# A nanobody on the surface of an HMA domain

The surface covered by this nanobody ran across the strands of an HMA domain-containing protein from the Bacteroidota/Chlorobiota group and onto a neighboring helix, mixing basic, polar and aliphatic side chains.

Target: MTLTEIAVNRKIVKIKCTEMSCDACKRSITKSINQLRGIKSLDIDLETKIITAIIDDTMTDEQSVLNAVVGAGYEAEIIN

Starting nanobody: QVQLVESGGGVVQAGGSLRLSCAASGSNVYYLDIAWYRQAPGNVRRLVAAIGMYNGETNYEDSVRGRFTISRDNAENTVSLQMNSLKPEDTAIYYCNVEYVDLRTEEAYDSWGQGTQVTVSS

Structure prediction before any mutation:
Amino acid sequence: MTLTEIAVNRKIVKIKCTEMSCDACKRSITKSINQLRGIKSLDIDLETKIITAIIDDTMTDEQSVLNAVVGAGYEAEIIN
Amino acid sequence: QVQLVESGGGVVQAGGSLRLSCAASGSNVYYLDIAWYRQAPGNVRRLVAAIGMYNGETNYEDSVRGRFTISRDNAENTVSLQMNSLKPEDTAIYYCNVEYVDLRTEEAYDSWGQGTQVTVSS
């Protein structure tokens, strides 16, 4: 049907977070991000230090995801 | 890629109930949303209810809120739509839609079921 509409409503957000080093870090960040509406997928890779989220961009945005990581107590930056 | 099996449609009198089921299968995929849409004759296909497979977040069309309940079983990648207090205006072909990410390409896609007829007689 309309792959273009699905692509417009979904956005991949990648965040580099070098301070996250352990499972407790991962759980804390996950809990913070999960307070947002519109999170469709979340992967946190402790080896690469990359957080990858797929969001519904009509409900949230990449800055909100970044703010959730920072709110959990970690310095981070959006990457592409 | 992803295959869908829909079930549960049929004919029911107004005020009755039906439960639709949609089972998704595929390899190397991550499921995002599974949703039910419906299409009445002469109309476009419209969203009825959706559920996020990551966190269970639900969304409902206003006309079905409180009457329909979407639920999931992530272990079996199955989503059900419980339809209570059915009205003649709920008559439509109901389609399951599954949105997913192909883990190899990291691109999002969707798949549609063949549709199941729901008919509510007065």
């Amino acid at each position: 049907m309309t792959l273009t509409e699905i692509a417009v409503n979904r956005k991949i957000v990648k965040i580099k977070c070098t301070e996250m080093s352990c499972d407790a870090c991962k759980r804390s960040i996950t809990k913070s991000i999960n307070q947002l509406r519109g999170i469709k997928s979340l992967d946190i890779d402790l080896e690469t230090k990359i957080i990858t989220a797929i969001i519904d961009d009509t409900m949230t945005d990449e800055q909100s995801v970044l703010n959730a990581v920072v709110g959990a107590g970690y310095e981070a930056e959006i990457i592409n | 890629q992803v295959q869908l099996v829909e079930s549960g449609g049929g004919v029911v009198q107004a005020g009755g109930s039906l439960r639709l089921s949609c089972a998704a299968s595929g390899s190397n995929v991550y499921y995002l949303d599974i949703a039910w849409y419906r299409q009445a004759p002469g109309n476009v296909r419209r969203l009825v209810a959706a559920i996020g497979m990551y966190n269970g977040e639900t969304n409902y069309e206003d006309s079905v809120r409180g009457r329909f309940t979407i639920s999931r079983d992530n272990a079996e990648n199955t989503v059900s739509l419980q339809m209570n207090s059915l009205k003649p205006e709920d008559t439509a072909i109901y389609y399951c839609n599954v949105e997913y990410v192909d883990l190899r390409t990291e691109e999002a896609y969707d798949s549609w079921g063949q549709g199941t007829q729901v008919t509510v007689s007065s």

All structures and binding outcomes were computed, and none was measured at the bench. Numbering is sequential along each chain, with no antibody scheme applied, and residues belong to the nanobody unless assigned to the target. Each round was compared with the parent sequence, the best design up to that point.

## CDR3 and the neighboring loops

Round 1 changed aspartate 110 to asparagine in CDR3, where the aspartate had grazed target Leu3 and Ile6. The variant was a better predicted binder and became the parent sequence. Asn110 formed a backbone hydrogen bond with target Glu5 and lay against target Ala7, while Trp112 also bonded to that glutamate. Removing a negative charge probably let the loop approach this acidic strand.

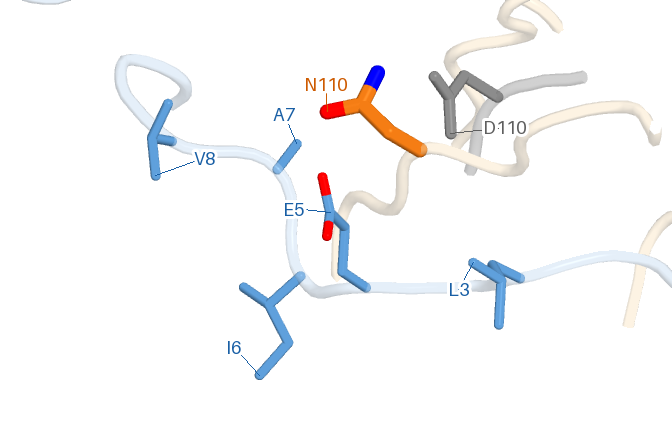
Aspartate 110 to asparagine near target Glu5 and Ala7, with the old side chain gray, the new one orange and target residues blue. These views use one predicted model apiece and draw its polar contacts as dashes; the text goes by what most predictions agree on, which may be fewer bonds.

Round 2 combined leucine 32 to histidine, asparagine 55 to serine and serine 111 to threonine. These had respectively rested on target Ile54, brushed target Ile39 and hydrogen-bonded to target Thr4. Predicted binding was worse. No reliable pose emerged, leaving the cause unclear.

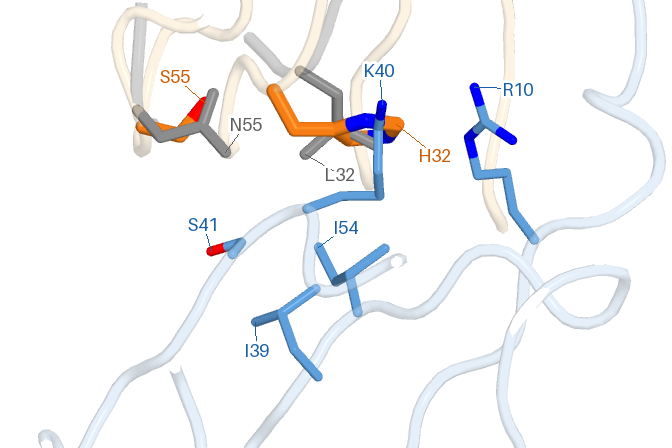
Leucine 32 to histidine and asparagine 55 to serine, with target Ile39 and Ile54.

In round 3, aspartate 102 to asparagine and arginine 104 to glycine, both at positions without lasting contacts, accompanied asparagine 110 to aspartate at the backbone bond to target Glu5. The modelled interaction weakened. The pose was uncertain, though the restored charge was a plausible contributor.

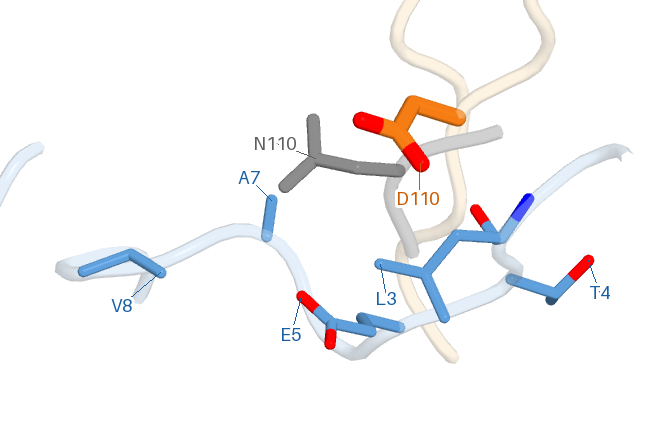
Asparagine 110 to aspartate near target Thr4 and Glu5.

## CDR2 and the target helix

Round 4 changed tyrosine 54 to glutamate. The tyrosine had hydrogen-bonded to target Asn34 and spread over target Lys40, Ser41 and Leu42. A far poorer predicted binder resulted, with no dependable pose. A flexible, charged side chain presumably could not replace the broad aromatic face.

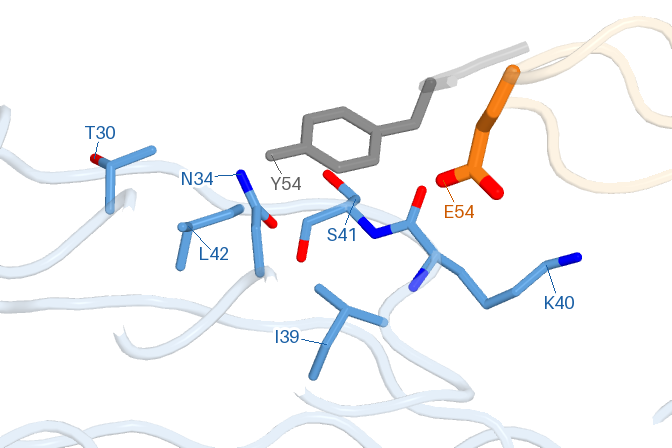
Tyrosine 54 to glutamate among target Asn34, Lys40, Ser41 and Leu42.

## Across the target's strands

Round 5 changed glutamate 107 to arginine, at a position just reaching target Ile12. The mutation was predicted to be neutral and was not kept. Arginine only skimmed target Ile6 and Ile12, suggesting that charge mattered little here.

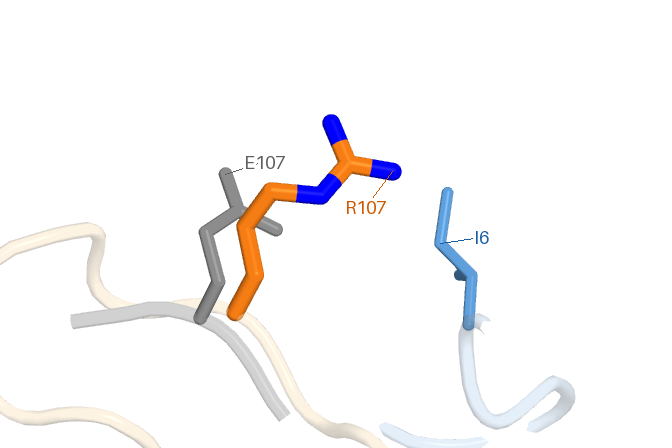
Glutamate 107 to arginine near target Ile6.

Round 6 joined tyrosine 30 to threonine, tyrosine 100 to threonine and glutamate 107 to phenylalanine. Tyr30 had leaned on target Ser41, while the others grazed target Thr4 and Ile12, respectively. Predicted to bind better, this became the parent sequence. Thr30 scarcely reached target Ser41 and the other two made no lasting contact, although Glu106 gained packing against target Ile12. The contacts offered no clear explanation.

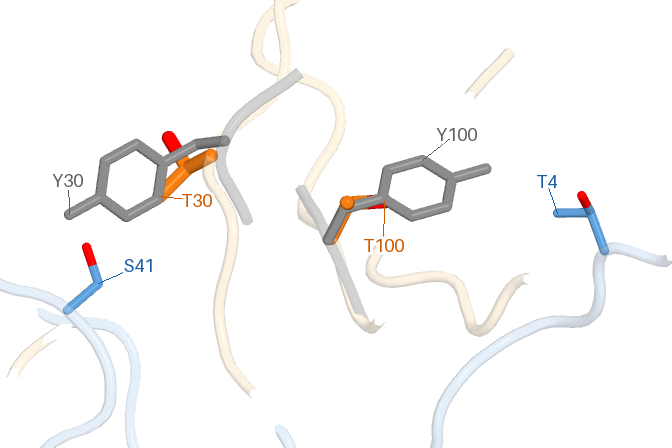
Tyrosines 30 and 100 to threonine, with target Ser41 and Thr4.

Round 7 brought aspartate 33 to asparagine, tyrosine 54 to tryptophan and alanine 108 to phenylalanine. Asp33 had formed salt bridges with target Arg10 and Lys40, Tyr54 had covered the patch beside target Asn34, and Ala108 had bonded to the backbone of target Ala7. The modelled interaction became much weaker. Trp54 preserved the tyrosine's contacts and Phe108 added packing, but Asn33 lost both salt bridges, making it the likeliest cause, though it was never tested alone.

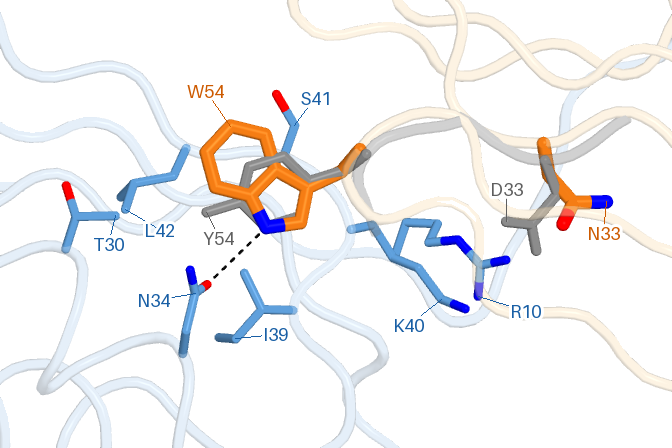
Tyrosine 54 to tryptophan and aspartate 33 to asparagine, with target Arg10, Asn34 and Lys40.

Round 8 changed phenylalanine 107 to arginine, replacing a ring with no regular partner. Predicted binding was about the same, and the parent sequence stood. Arginine likewise found no partner, consistent with an exposed position.

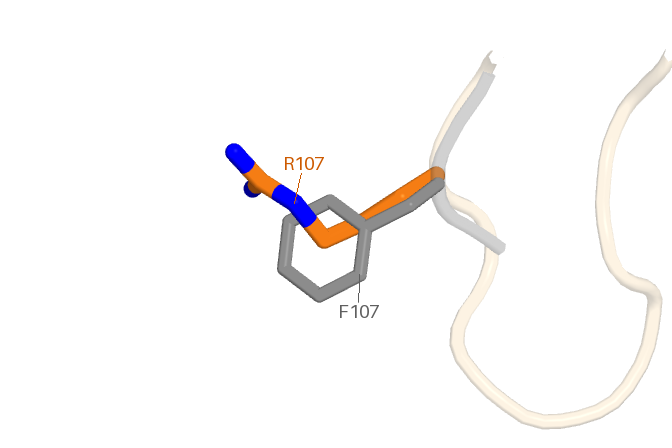
Phenylalanine 107 to arginine, with no target residue close enough to draw.

Round 9 combined aspartate 33 to arginine, tyrosine 109 to valine and asparagine 110 to aspartate. The old residues had supplied the salt bridges to target Arg10 and Lys40, packing on target Thr4 and Ile6, and the bond to target Glu5. The set was predicted to be strongly deleterious and gave no trustworthy pose. Both new charges may have faced like charges on the target.

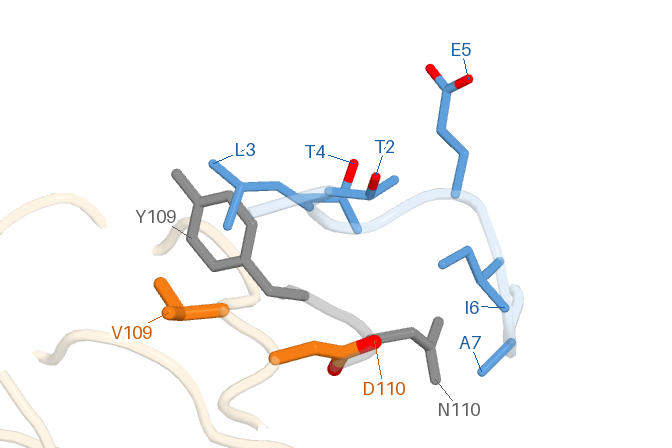
Asparagine 110 to aspartate and tyrosine 109 to valine along target Thr4, Glu5 and Ile6.

Round 10 changed glutamate 99 to glycine, removing a side chain that lay against target Ala7 and formed a salt bridge with target Arg10. The variant was predicted to bind far worse and could not be placed reliably. The lost charge pair probably mattered, and glycine may also have loosened CDR3.

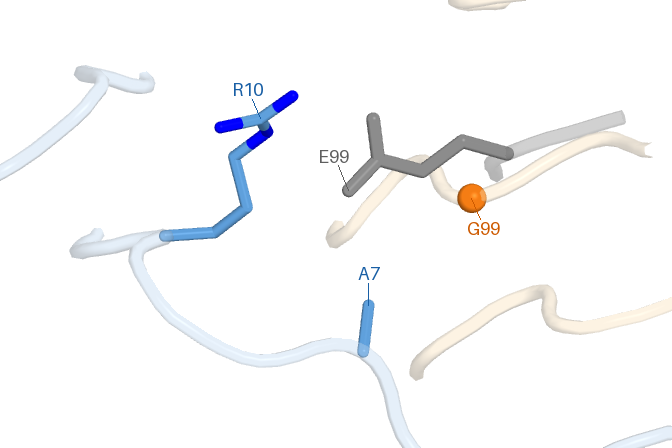
Glutamate 99 to glycine near target Ala7 and Arg10, with the variant laid onto the earlier design's pose.

## The patch around target Ile54

Round 11 changed threonine 30 to tyrosine, where the threonine had brushed target Ser41. This was a poorer predicted binder. The ring did settle on target Ile54, so the contacts did not explain the loss.

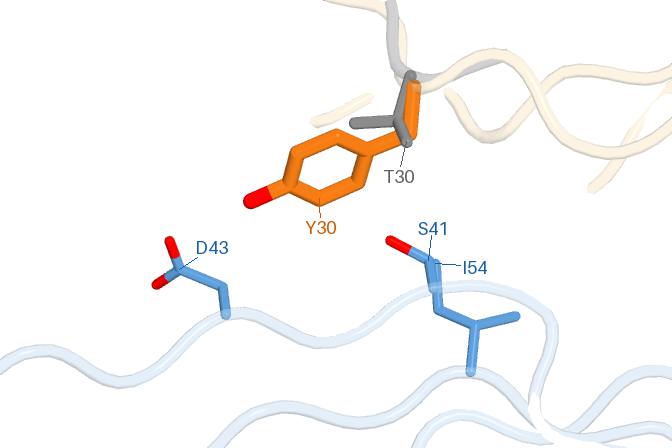
Threonine 30 to tyrosine near target Ser41, Asp43 and Ile54.

Round 12 again made threonine 30 to tyrosine, now with valine 101 to phenylalanine and phenylalanine 107 to arginine. Val101 had rested on target Ile54, and Phe107 had lacked a partner. The modelled interaction grew stronger, giving a new parent sequence. Phe101 spanned target Arg10, Ile12 and Ile54, Tyr30 covered target Asp43, Thr52 and Ile54, and Arg107 grazed target Ile6. Since neither other mutation had been favorable alone, Phe101 may have filled out this patch, perhaps together with Tyr30, but it was not isolated.

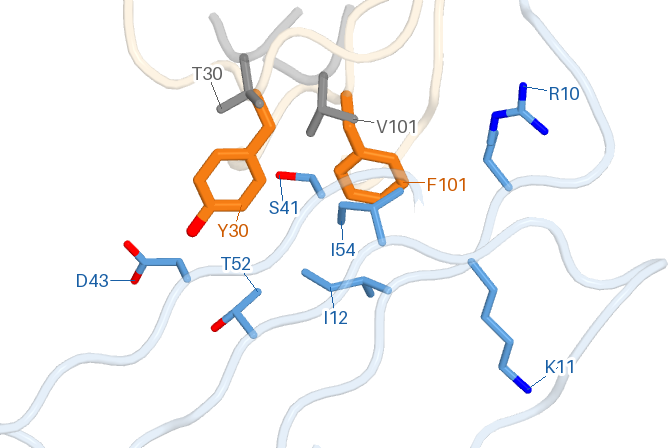
Valine 101 to phenylalanine and threonine 30 to tyrosine around target Ile12, Thr52 and Ile54.

Round 13 replaced both rings on that patch, through tyrosine 30 to leucine and phenylalanine 101 to valine, and added asparagine 110 to aspartate beside target Glu5. The result was a much poorer predicted binder. Leu30 made only glancing contacts, Val101 retained just target Ile54, and positions 108 and 110 lost their backbone bonds. Thinner packing and disturbed strand pairing probably both contributed.

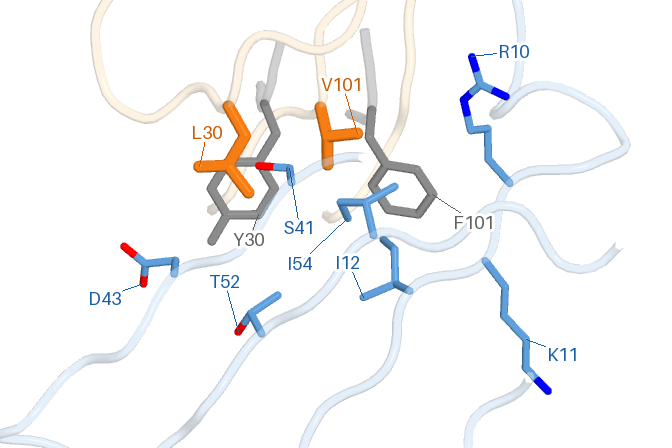
Tyrosine 30 to leucine and phenylalanine 101 to valine, with target Ile12, Asp43 and Ile54.

Round 14 combined tyrosine 30 to lysine, leucine 32 to aspartate and alanine 108 to tyrosine. The first two had shared target Ile54, while Ala108 sat against target Ala7 and Arg10. These mutations were expected to hurt badly, and no credible pose was found. Charges on a hydrophobic patch, or crowding at 108, could have been responsible.

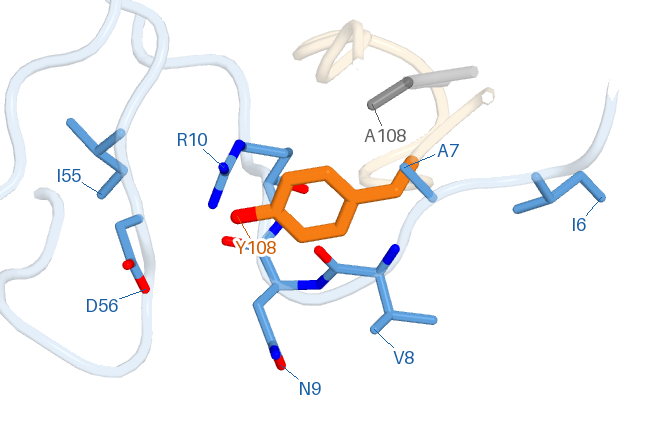
Alanine 108 to tyrosine near target Ala7 and Arg10, with the variant laid onto the earlier design's pose.

## The target's first strand

Round 15 changed asparagine 110 to arginine at the backbone bond to target Glu5. The effect was predicted to be neutral, so asparagine stayed. Arginine kept that bond but approached the like charge of target Arg10, and Asp33 lost its bridge to that residue. Backbone pairing apparently tolerated a positive side chain.

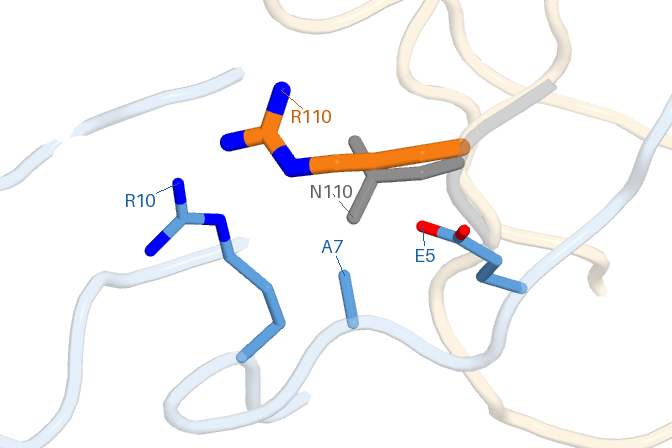
Asparagine 110 to arginine near target Glu5, Ala7 and Arg10.

Round 16 changed tyrosine 109 to alanine, removing a ring that lay across target Thr4 and Ile6. The variant was predicted to bind worse. Alanine made no lasting contact and Ser111 lost its bond to target Thr4, suggesting that the ring had steadied its neighbors.

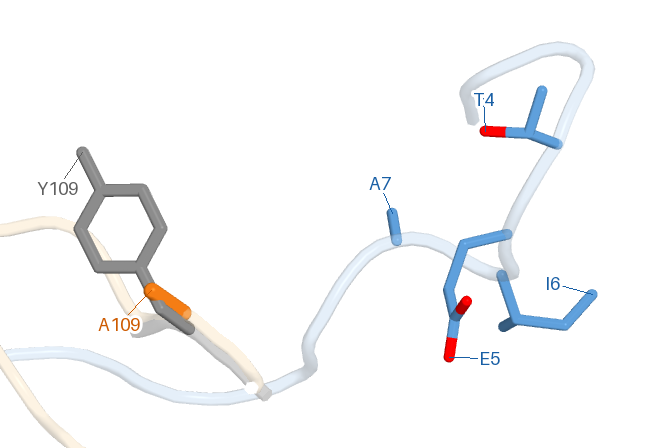
Tyrosine 109 to alanine beside target Thr4 and Ile6.

Round 17 took the same ring off target Thr4 and Ile6, changing tyrosine 109 to glycine. The modelled interaction weakened. Glycine found no partner and Ala108 lost its backbone bond to target Ala7, again implying that the ring supported the strand pairing.

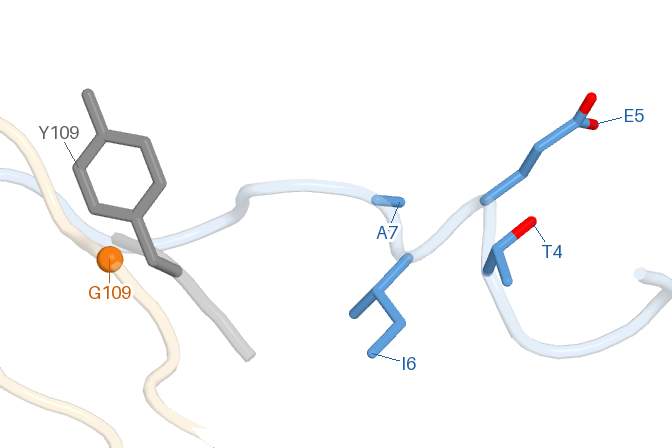
Tyrosine 109 to glycine beside target Thr4, Ile6 and Ala7.

Round 18 changed asparagine 110 to aspartate on its own, at the bond to target Glu5. This was predicted to be deleterious. The backbone bond shifted to target Thr4, and Ser111 lost its bond there. With asparagine and arginine both tolerated, repulsion from target Glu5 was the likely reason.

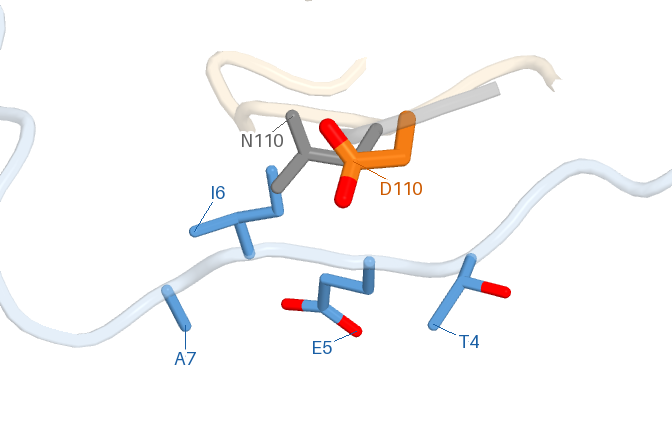
Asparagine 110 to aspartate near target Thr4, Glu5 and Ile6.

Round 19 changed threonine 100 to tyrosine, at a position without regular target contact. The mutation was expected to help and was kept. The ring only brushed target Thr4, too little to explain the gain, though it may have supported the loop's shape.

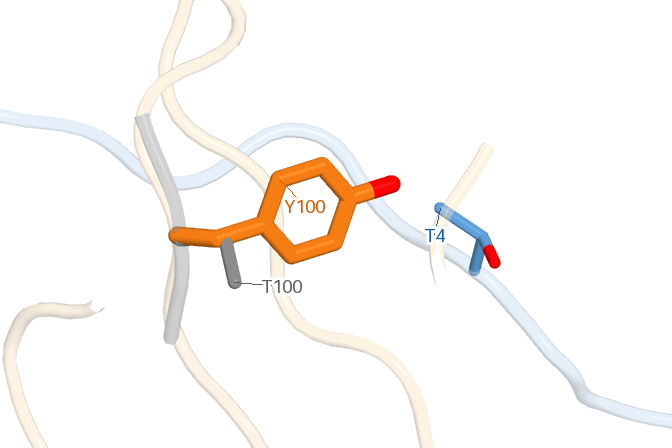
Threonine 100 to tyrosine near target Thr4.

## The whole interface

The round 19 design was the best overall, a far better predicted binder than the start, with a confidently modelled interface. Its net changes were Phe101, Arg107 and Asn110.

Final nanobody: QVQLVESGGGVVQAGGSLRLSCAASGSNVYYLDIAWYRQAPGNVRRLVAAIGMYNGETNYEDSVRGRFTISRDNAENTVSLQMNSLKPEDTAIYYCNVEYFDLRTERAYNSWGQGTQVTVSS

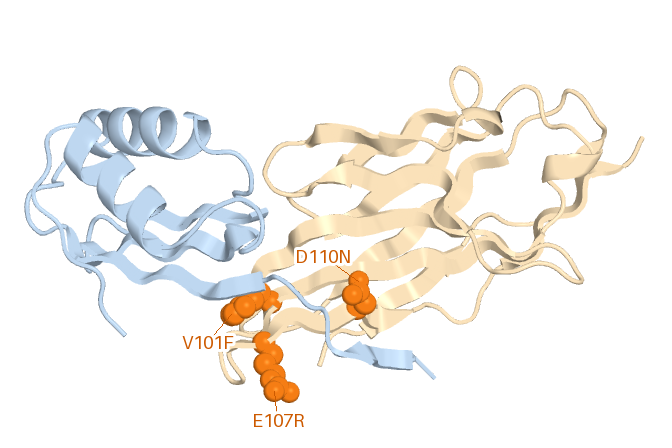
The final complex, with the target pale blue, the nanobody pale orange and side chains differing from the start as orange spheres.

The predictions favored a CDR3 that paired with the target's first strand through the backbones of Ala108 and Asn110, backed by Tyr109 across target Thr4 and Ile6 and by hydrogen bonds from Ser111 and Trp112. They favored acidic residues at 33 and 99 facing target Arg10 and Lys40, and an aromatic ring at 54 beside target Asn34. Around target Ile54, they favored Phe101 in company with Leu32 and Tyr30, while position 107 accepted varied chemistry.

They disfavored a negative charge at 110, small residues at 109, glycine at 99 and glutamate at 54. Losing the acid at 33, placing charges at 30 and 32, and enlarging Ala108 also looked risky, although these were seen only in combinations.